Engineer: What is the target, and where does the binder sit on it?

Analyst: It is MraZ, a bacterial transcriptional regulator. The site is a largely hydrophobic surface, formed mostly by helices, with charged residues around it. All structures and binding effects here come from computation, and none is measured.

Engineer: The target sequence is MFRGASTLNMDQKGRFAVPAKYREELTERCAGQFILTVNVINTGDRCLWLYPQDEWENVERKVVQLPSFDGRAQALKRLLIGYATDCDLSSAGRVRVSAPLREFAGLEKRIVLIGQGNKFEIWDEAVWQMKLPDWLSQPEDRQLSIELESLSL

The starting 64-residue minibinder is MTEEEIYKIIEKLAKKGPNSSSIQKVAKKFTKDDIPNLRKVKEEAKKSGDYIIWLGLIFILDLL

Predicted complex (target, then binder):
Amino acid sequence: MFRGASTLNMDQKGRFAVPAKYREELTERCAGQFILTVNVINTGDRCLWLYPQDEWENVERKVVQLPSFDGRAQALKRLLIGYATDCDLSSAGRVRVSAPLREFAGLEKRIVLIGQGNKFEIWDEAVWQMKLPDWLSQPEDRQLSIELESLSL
Amino acid sequence: MTEEEIYKIIEKLAKKGPNSSSIQKVAKKFTKDDIPNLRKVKEEAKKSGDYIIWLGLIFILDLL
């Protein structure tokens, strides 16, 4: 289970070092094999999703099986799968983000890698800093509010 | 190729569901002479919030 946020430096070729705290699990679980894709579900939240290969297979199976009642929802689902690319951990513990994926997410030198339980998100650091206040000030998410009230936070 | 023709091609790609193969096939319809108009359509799609067209053009331009 992946958790925590790490600010990292990405080089000019789009490579960054995966924090050491994740590397043993990633090597044992998926042999350093990842799938990198775009978050097209929340259009205001342009980030990348980085899945271990075994988790991606679960997600892909579920996404393929979703009933489609909306042509736009079906197109967005296809974009998630259609832009998914293989991404492997190098022997030096680094992964690479291709140029088009860097452009989509607006990634520059400083990025944030965020553990989300079953996957990571990759954000540009400046964008991440601007988005955090916006997310915390959205009180109209009634489903989330109900779930939070059930927790003893 | 005109901006309107470019937009229709990318719109068709998006409606059919892009993948690595279909993106490469669509990129082959363009030459380097089309790059200025491809960039114009990309910028218009970004400004209007048409992220599906914008994303497609990001990937097409990377192949040219």
């Amino acid at each position: 289970m992946f958790r925590g946020a790490s600010t990292l430096n990405m080089d000019q070729k789009g490579r960054f070092a995966v924090p050491a705290k994740y590397r043993e699990e990633l090597t044992e679980r998926c042999a350093g094999q990842f799938i990198l894709t775009v978050n097209v579900i929340n259009t205001g939240d342009r980030c990348l999703w980085l899945y271990p290969q075994d988790e991606w297979e679960n997600v892909e199976r579920k996404v393929v099986q979703l009933p489609s009642f909306d042509g736009r929802a079906q197109a967005l689902k296809r974009l998630l799968i259609g832009y998914a690319t293989d991404c492997d951990l190098s022997s030096a513990g680094r992964v690479r983000v291709s140029a088009p994926l860097r452009e989509f997410a607006g990634l520059e030198k400083r990025i944030v890698l965020i553990g989300q339980g079953n996957k990571f998100e990759i954000w540009d650091e400046a964008v991440w800093q601007m988005k955090l206040p916006d997310w915390l000030s959205q009180p109209e998410d009634r489903q989330l509010s109900i779930e939070l009230e059930s927790l003893s936070l | 190729m005109t901006e309107e023709e470019i937009y229709k091609i990318i719109e068709k790609l998006a409606k059919k569901g892009p993948n690595s193969s279909s993106i490469q096939k669509v990129a082959k319809k363009f030459t380097k002479d089309d790059i200025p108009n491809l960039r114009k359509v990309k910028e218009e799609a970004k400004k209007s919030g048409d992220y599906i067209i914008w994303l497609g053009l990001i990937f097409i331009l990377d192949l040219l």

How do they meet?

Analyst: Mainly through the binder's fourth helix. Its Y51, I52, W54, L55, I58, F59 and D62 cover a patch that includes target L79, Y83, P100, L101 and F104. Binder P18 and I23 also touch target Y83, and binder K42 forms a salt bridge with target E103.

Engineer: With Y51->D/I52->L/W54->Y, is the binder stronger or weaker?

Analyst: Much stronger, by prediction. Binder Y51 rests against target T43, whereas D51 forms a salt bridge with target R46 and touches F104. L52 keeps the contact with target L79 and adds R78, while Y54 lies against target R46 and F104 as the tryptophan does. Binder K46 also gains a backbone hydrogen bond to target R46. The new charge pair plausibly helps, but the substitutions arrive together, so none can take the credit. All three carry forward as the current lead.

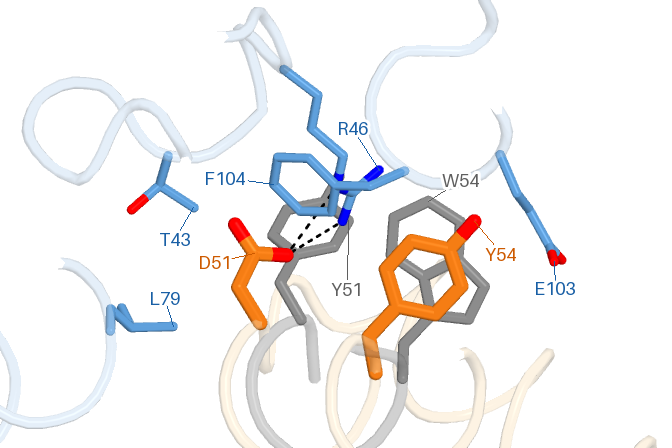
Binder W54->Y and Y51->D near target T43, R46 and F104, with old side chains gray, new ones orange and target residues blue. The close-ups each come from a single predicted structure, whose polar contacts are dashed; some don't hold up in repeat predictions, and the text doesn't count them.

Engineer: What happens to binding with A14->M?

Analyst: It likely falls sharply. Binder A14, in the first helix, makes a backbone hydrogen bond to target R78, and with methionine there is no reliable bound arrangement. The longer side chain may crowd this spot.

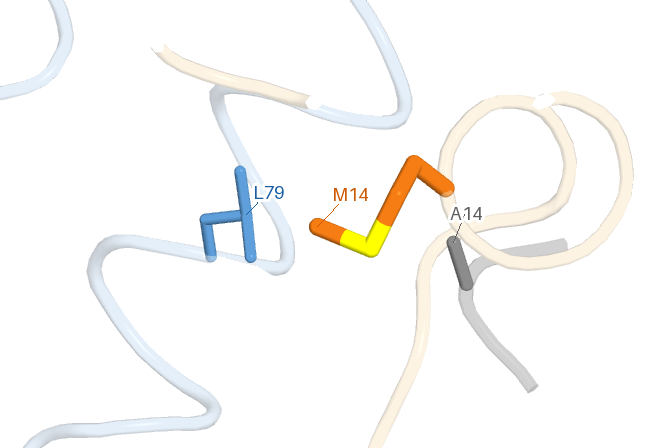
Binder A14->M beside target L79.

Engineer: Does K42->A/D51->V/F59->E bind more tightly or more loosely than the current lead?

Analyst: Far more loosely, the predictions say, and the complex becomes uncertain. The mutant removes the binder side chains that pair with target E103 and R46, and puts an acid where F59 meets target Y83, P100 and L101. Any of these could be costly.

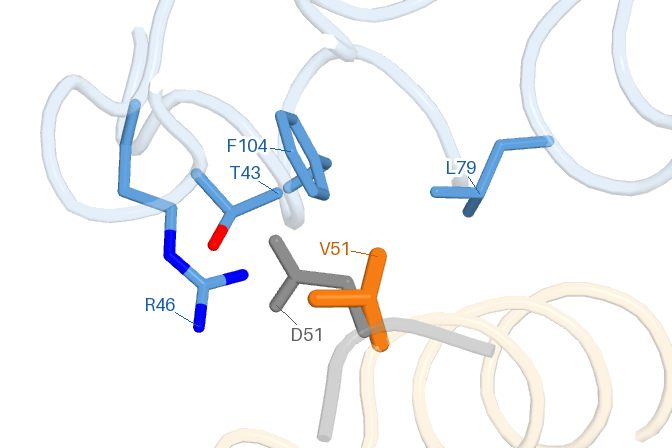
Binder D51->V with target T43, R46, L79 and F104.

Engineer: Would F59->L make a stronger or weaker binder?

Analyst: A weaker one, as modelled. Leucine still touches target Y83 and P100 but no longer reaches L101. Binder D51 adds packing against target R46, while binder P18 loses its contact with target R78. The phenyl ring seems to fill this hydrophobic space better than the smaller leucine.

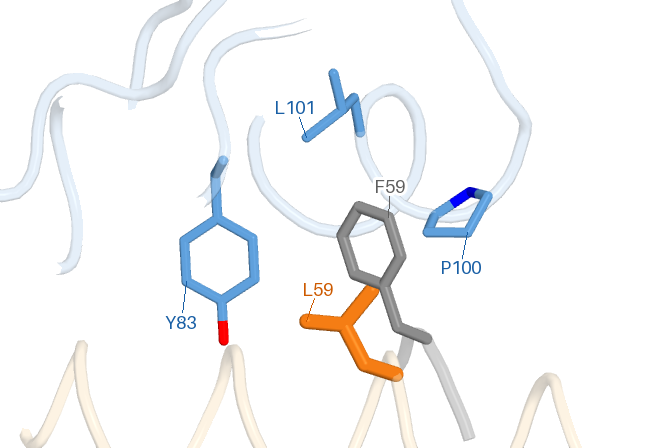
Binder F59->L with target Y83, P100 and L101.

Engineer: What does K15->Y do to binding?

Analyst: It likely stays put. Both residues make a backbone hydrogen bond from the binder's first helix to target R78, which suggests the side chain matters little. The current lead keeps K15.

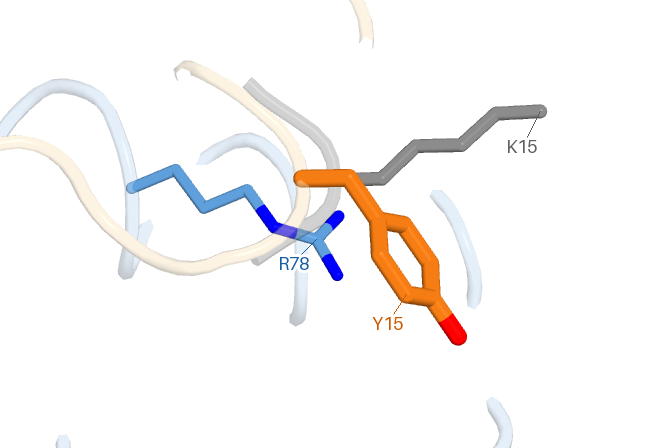
Binder K15->Y beside target R78.

Engineer: Is the K46->G mutant tighter or looser?

Analyst: Looser, in the prediction. The backbone hydrogen bond to target R46 survives, but binder P18 loses touch with target R78. The local contacts don't explain the drop, though glycine's flexibility may unsettle the binder's third helix.

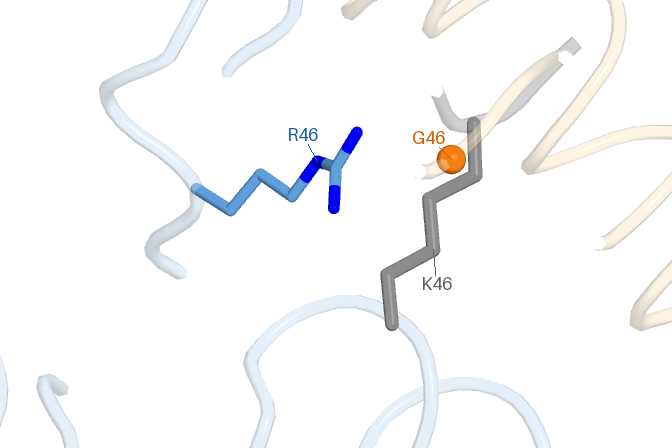
Binder K46->G beside target R46.

Engineer: Would you call A14->M/P18->G/D62->E stronger or weaker?

Analyst: Weaker, as computed. M14 trades the backbone hydrogen bond to target R78 for packing against L79 and Y83. In the binder's loop, G18 makes a backbone hydrogen bond to target Y83 in place of proline's packing on R78 and Y83. E62 touches target P100 just as D62 does. Binder G56 loses its backbone hydrogen bond to target Y83, and binder F59 loses target L101. Methionine does find a place here, perhaps because removing proline makes room, but the individual effects can't be separated.

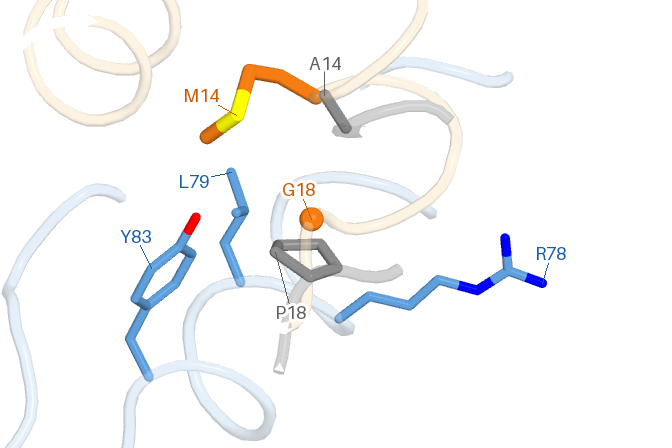
Binder P18->G and A14->M with target R78, L79 and Y83.

Engineer: What happens with K46->R?

Analyst: Predicted binding is about the same. The binder's new arginine keeps the backbone hydrogen bond to target R46, and its positive charge sits close to that residue's own, with no evident net cost. Lysine and arginine both suit a helix better than glycine, which may be what counts. K46 stays.

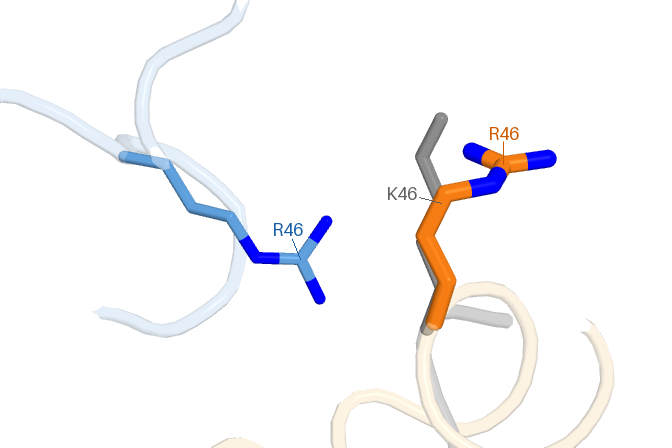
Binder K46->R next to target R46.

Engineer: Does A45->V/L52->A/Y54->W hold on more tightly or more loosely?

Analyst: More loosely, by prediction. Binder A45 only grazes target R46, and valine makes no lasting contact. A52 keeps target L79 but lets go of R78, as does binder P18. W54 meets the same target R46 and F104 as tyrosine. Thinner packing around target R78 is a possible cause, though no substitution is isolated.

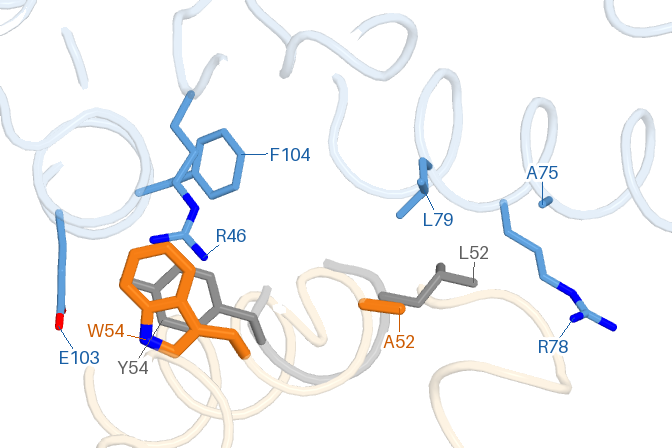
Binder Y54->W and L52->A with target R46, R78, L79 and F104.

Engineer: With L55->R, is the binder stronger or weaker?

Analyst: It is expected to be far weaker, with no dependable placement on the target. Binder L55 sits in the middle of the patch, against target V38, Y83 and F104. Arginine would probably bury a long, charged side chain among hydrophobic ones, near the positive target R46.

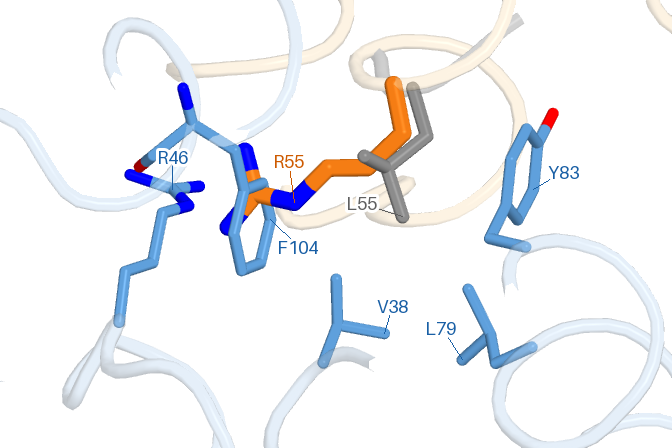
Binder L55->R, laid onto the earlier design's pose, with target V38, R46, Y83 and F104.

Engineer: Where does binding go with F59->K?

Analyst: Likely far down, and the model settles on no clear complex. Lysine replaces the ring that covers target Y83, P100 and L101 with a flexible, charged chain. Together with the leucine mutant, this suggests the position needs both bulk and hydrophobicity.

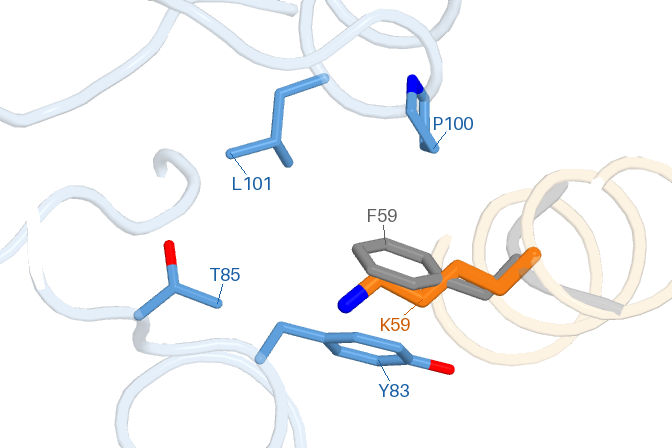
Binder F59->K with target Y83, T85, P100 and L101.

Engineer: Is A14->V tighter or looser than the current lead?

Analyst: Tighter, as predicted. Valine keeps the backbone hydrogen bond to target R78, and binder L52 gains one to target Y83. Valine adds no target packing of its own, so its compact bulk may help indirectly, by adjusting how the binder's helices sit. V14 joins the current lead.

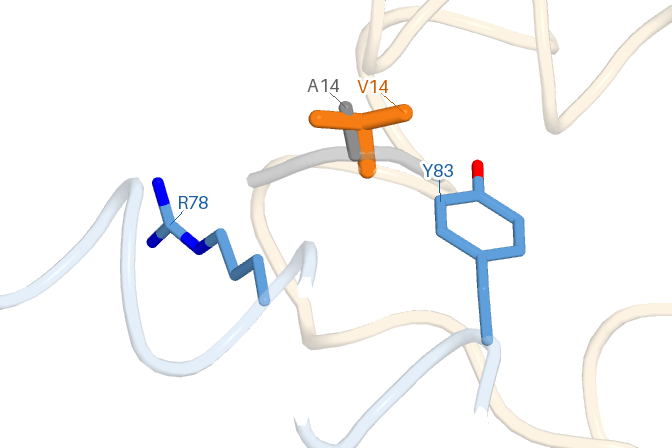
Binder A14->V with target R78 and Y83.

Engineer: Would V14->L be stronger or weaker?

Analyst: Much weaker, in the model. Leucine loses the hydrogen bond and merely brushes target R78 and Y83. Binder P18 comes away from target R78, and binder I23 from target Y83. With the methionine result, this suggests there is room for valine, while longer side chains push this part of the binder out of place.

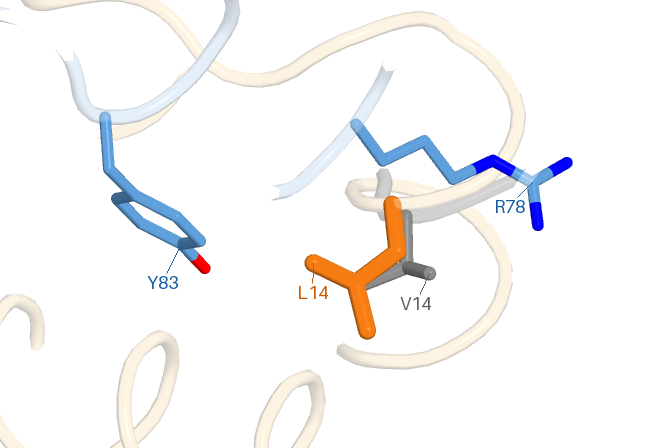
Binder V14->L with target R78 and Y83.

Engineer: What happens to binding in the L55->F mutant?

Analyst: It likely drops steeply, and no convincing complex emerges. Phenylalanine is hydrophobic, like leucine, but its rigid ring may not fit between target V38, Y83 and F104. Shape appears to matter here as well as charge.

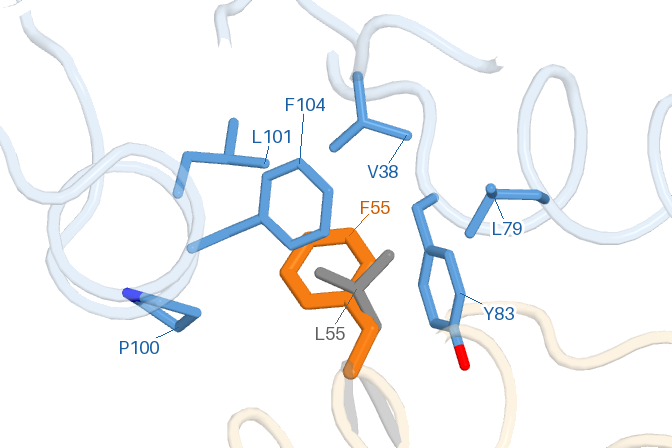
Binder L55->F with target V38, L79, Y83 and F104.

Engineer: Does I58->E bind more tightly or more loosely?

Analyst: Far more loosely, by prediction, with the binding mode left unresolved. Binder I58 lies against target P100, E103 and F104. Glutamate would give up hydrophobic packing and bring a negative charge near target E103, and both are probably unfavorable.

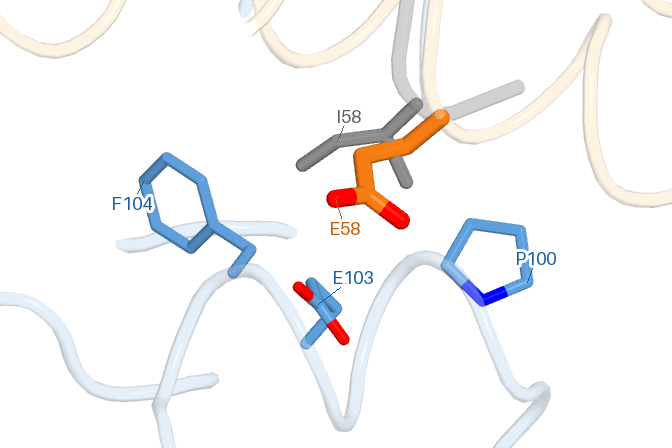
Binder I58->E with target P100, E103 and F104.

Engineer: Would you call I58->L stronger or weaker?

Analyst: Much stronger, as computed. Leucine touches the same target P100, E103 and F104. Binder F59 now also reaches target T85, while binder L52 loses target A75 and binder E43 comes near the like-charged target E103. These shifts don't fully explain so large a gain. Leucine branches farther from the backbone and favors helices more than isoleucine, so it may seat the fourth helix better. L58 is kept.

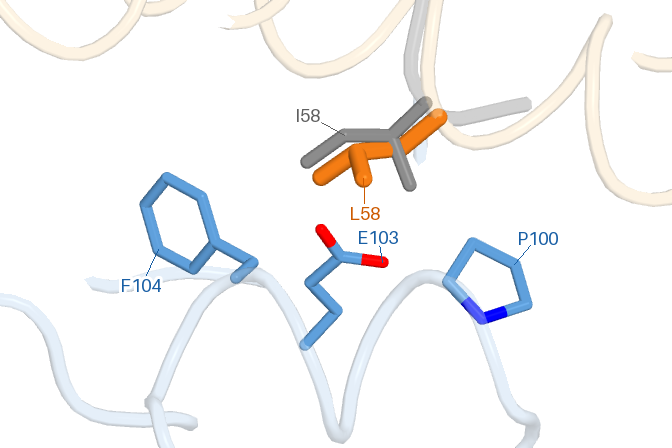
Binder I58->L with target P100, E103 and F104.

Engineer: Which design comes out best overall?

Analyst: The one carrying A14->V/Y51->D/I52->L/W54->Y/I58->L. It is predicted to bind far better than the start, with a confidently modelled interface.

Its sequence is MTEEEIYKIIEKLVKKGPNSSSIQKVAKKFTKDDIPNLRKVKEEAKKSGDDLIYLGLLFILDLL

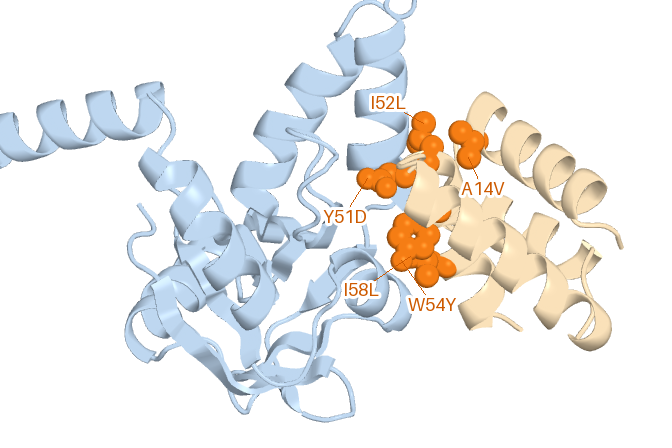
The whole final complex, with the target pale blue, the binder pale orange and side chains that differ from the start as orange spheres.

Engineer: So what does this target want from a binder?

Analyst: The predictions favor a helix with closely fitted hydrophobic side chains: leucine at 55 against target V38, Y83 and F104, leucine at 58 against target P100, E103 and F104, and phenylalanine at 59 against target Y83, T85, P100 and L101. Around that core they favor binder D51, L52 and Y54, supported only as a group, with D51 pairing with target R46 as binder K42 does with target E103.

Near target R78, they prefer a compact valine at binder position 14, with P18 packed nearby. Binder position 15 accepts lysine or tyrosine, and 46 accepts lysine or arginine. They disfavor charges at binder 55, 58 and 59, phenylalanine at 55, shrinking 59 to leucine, leucine or methionine at 14, and glycine at 46.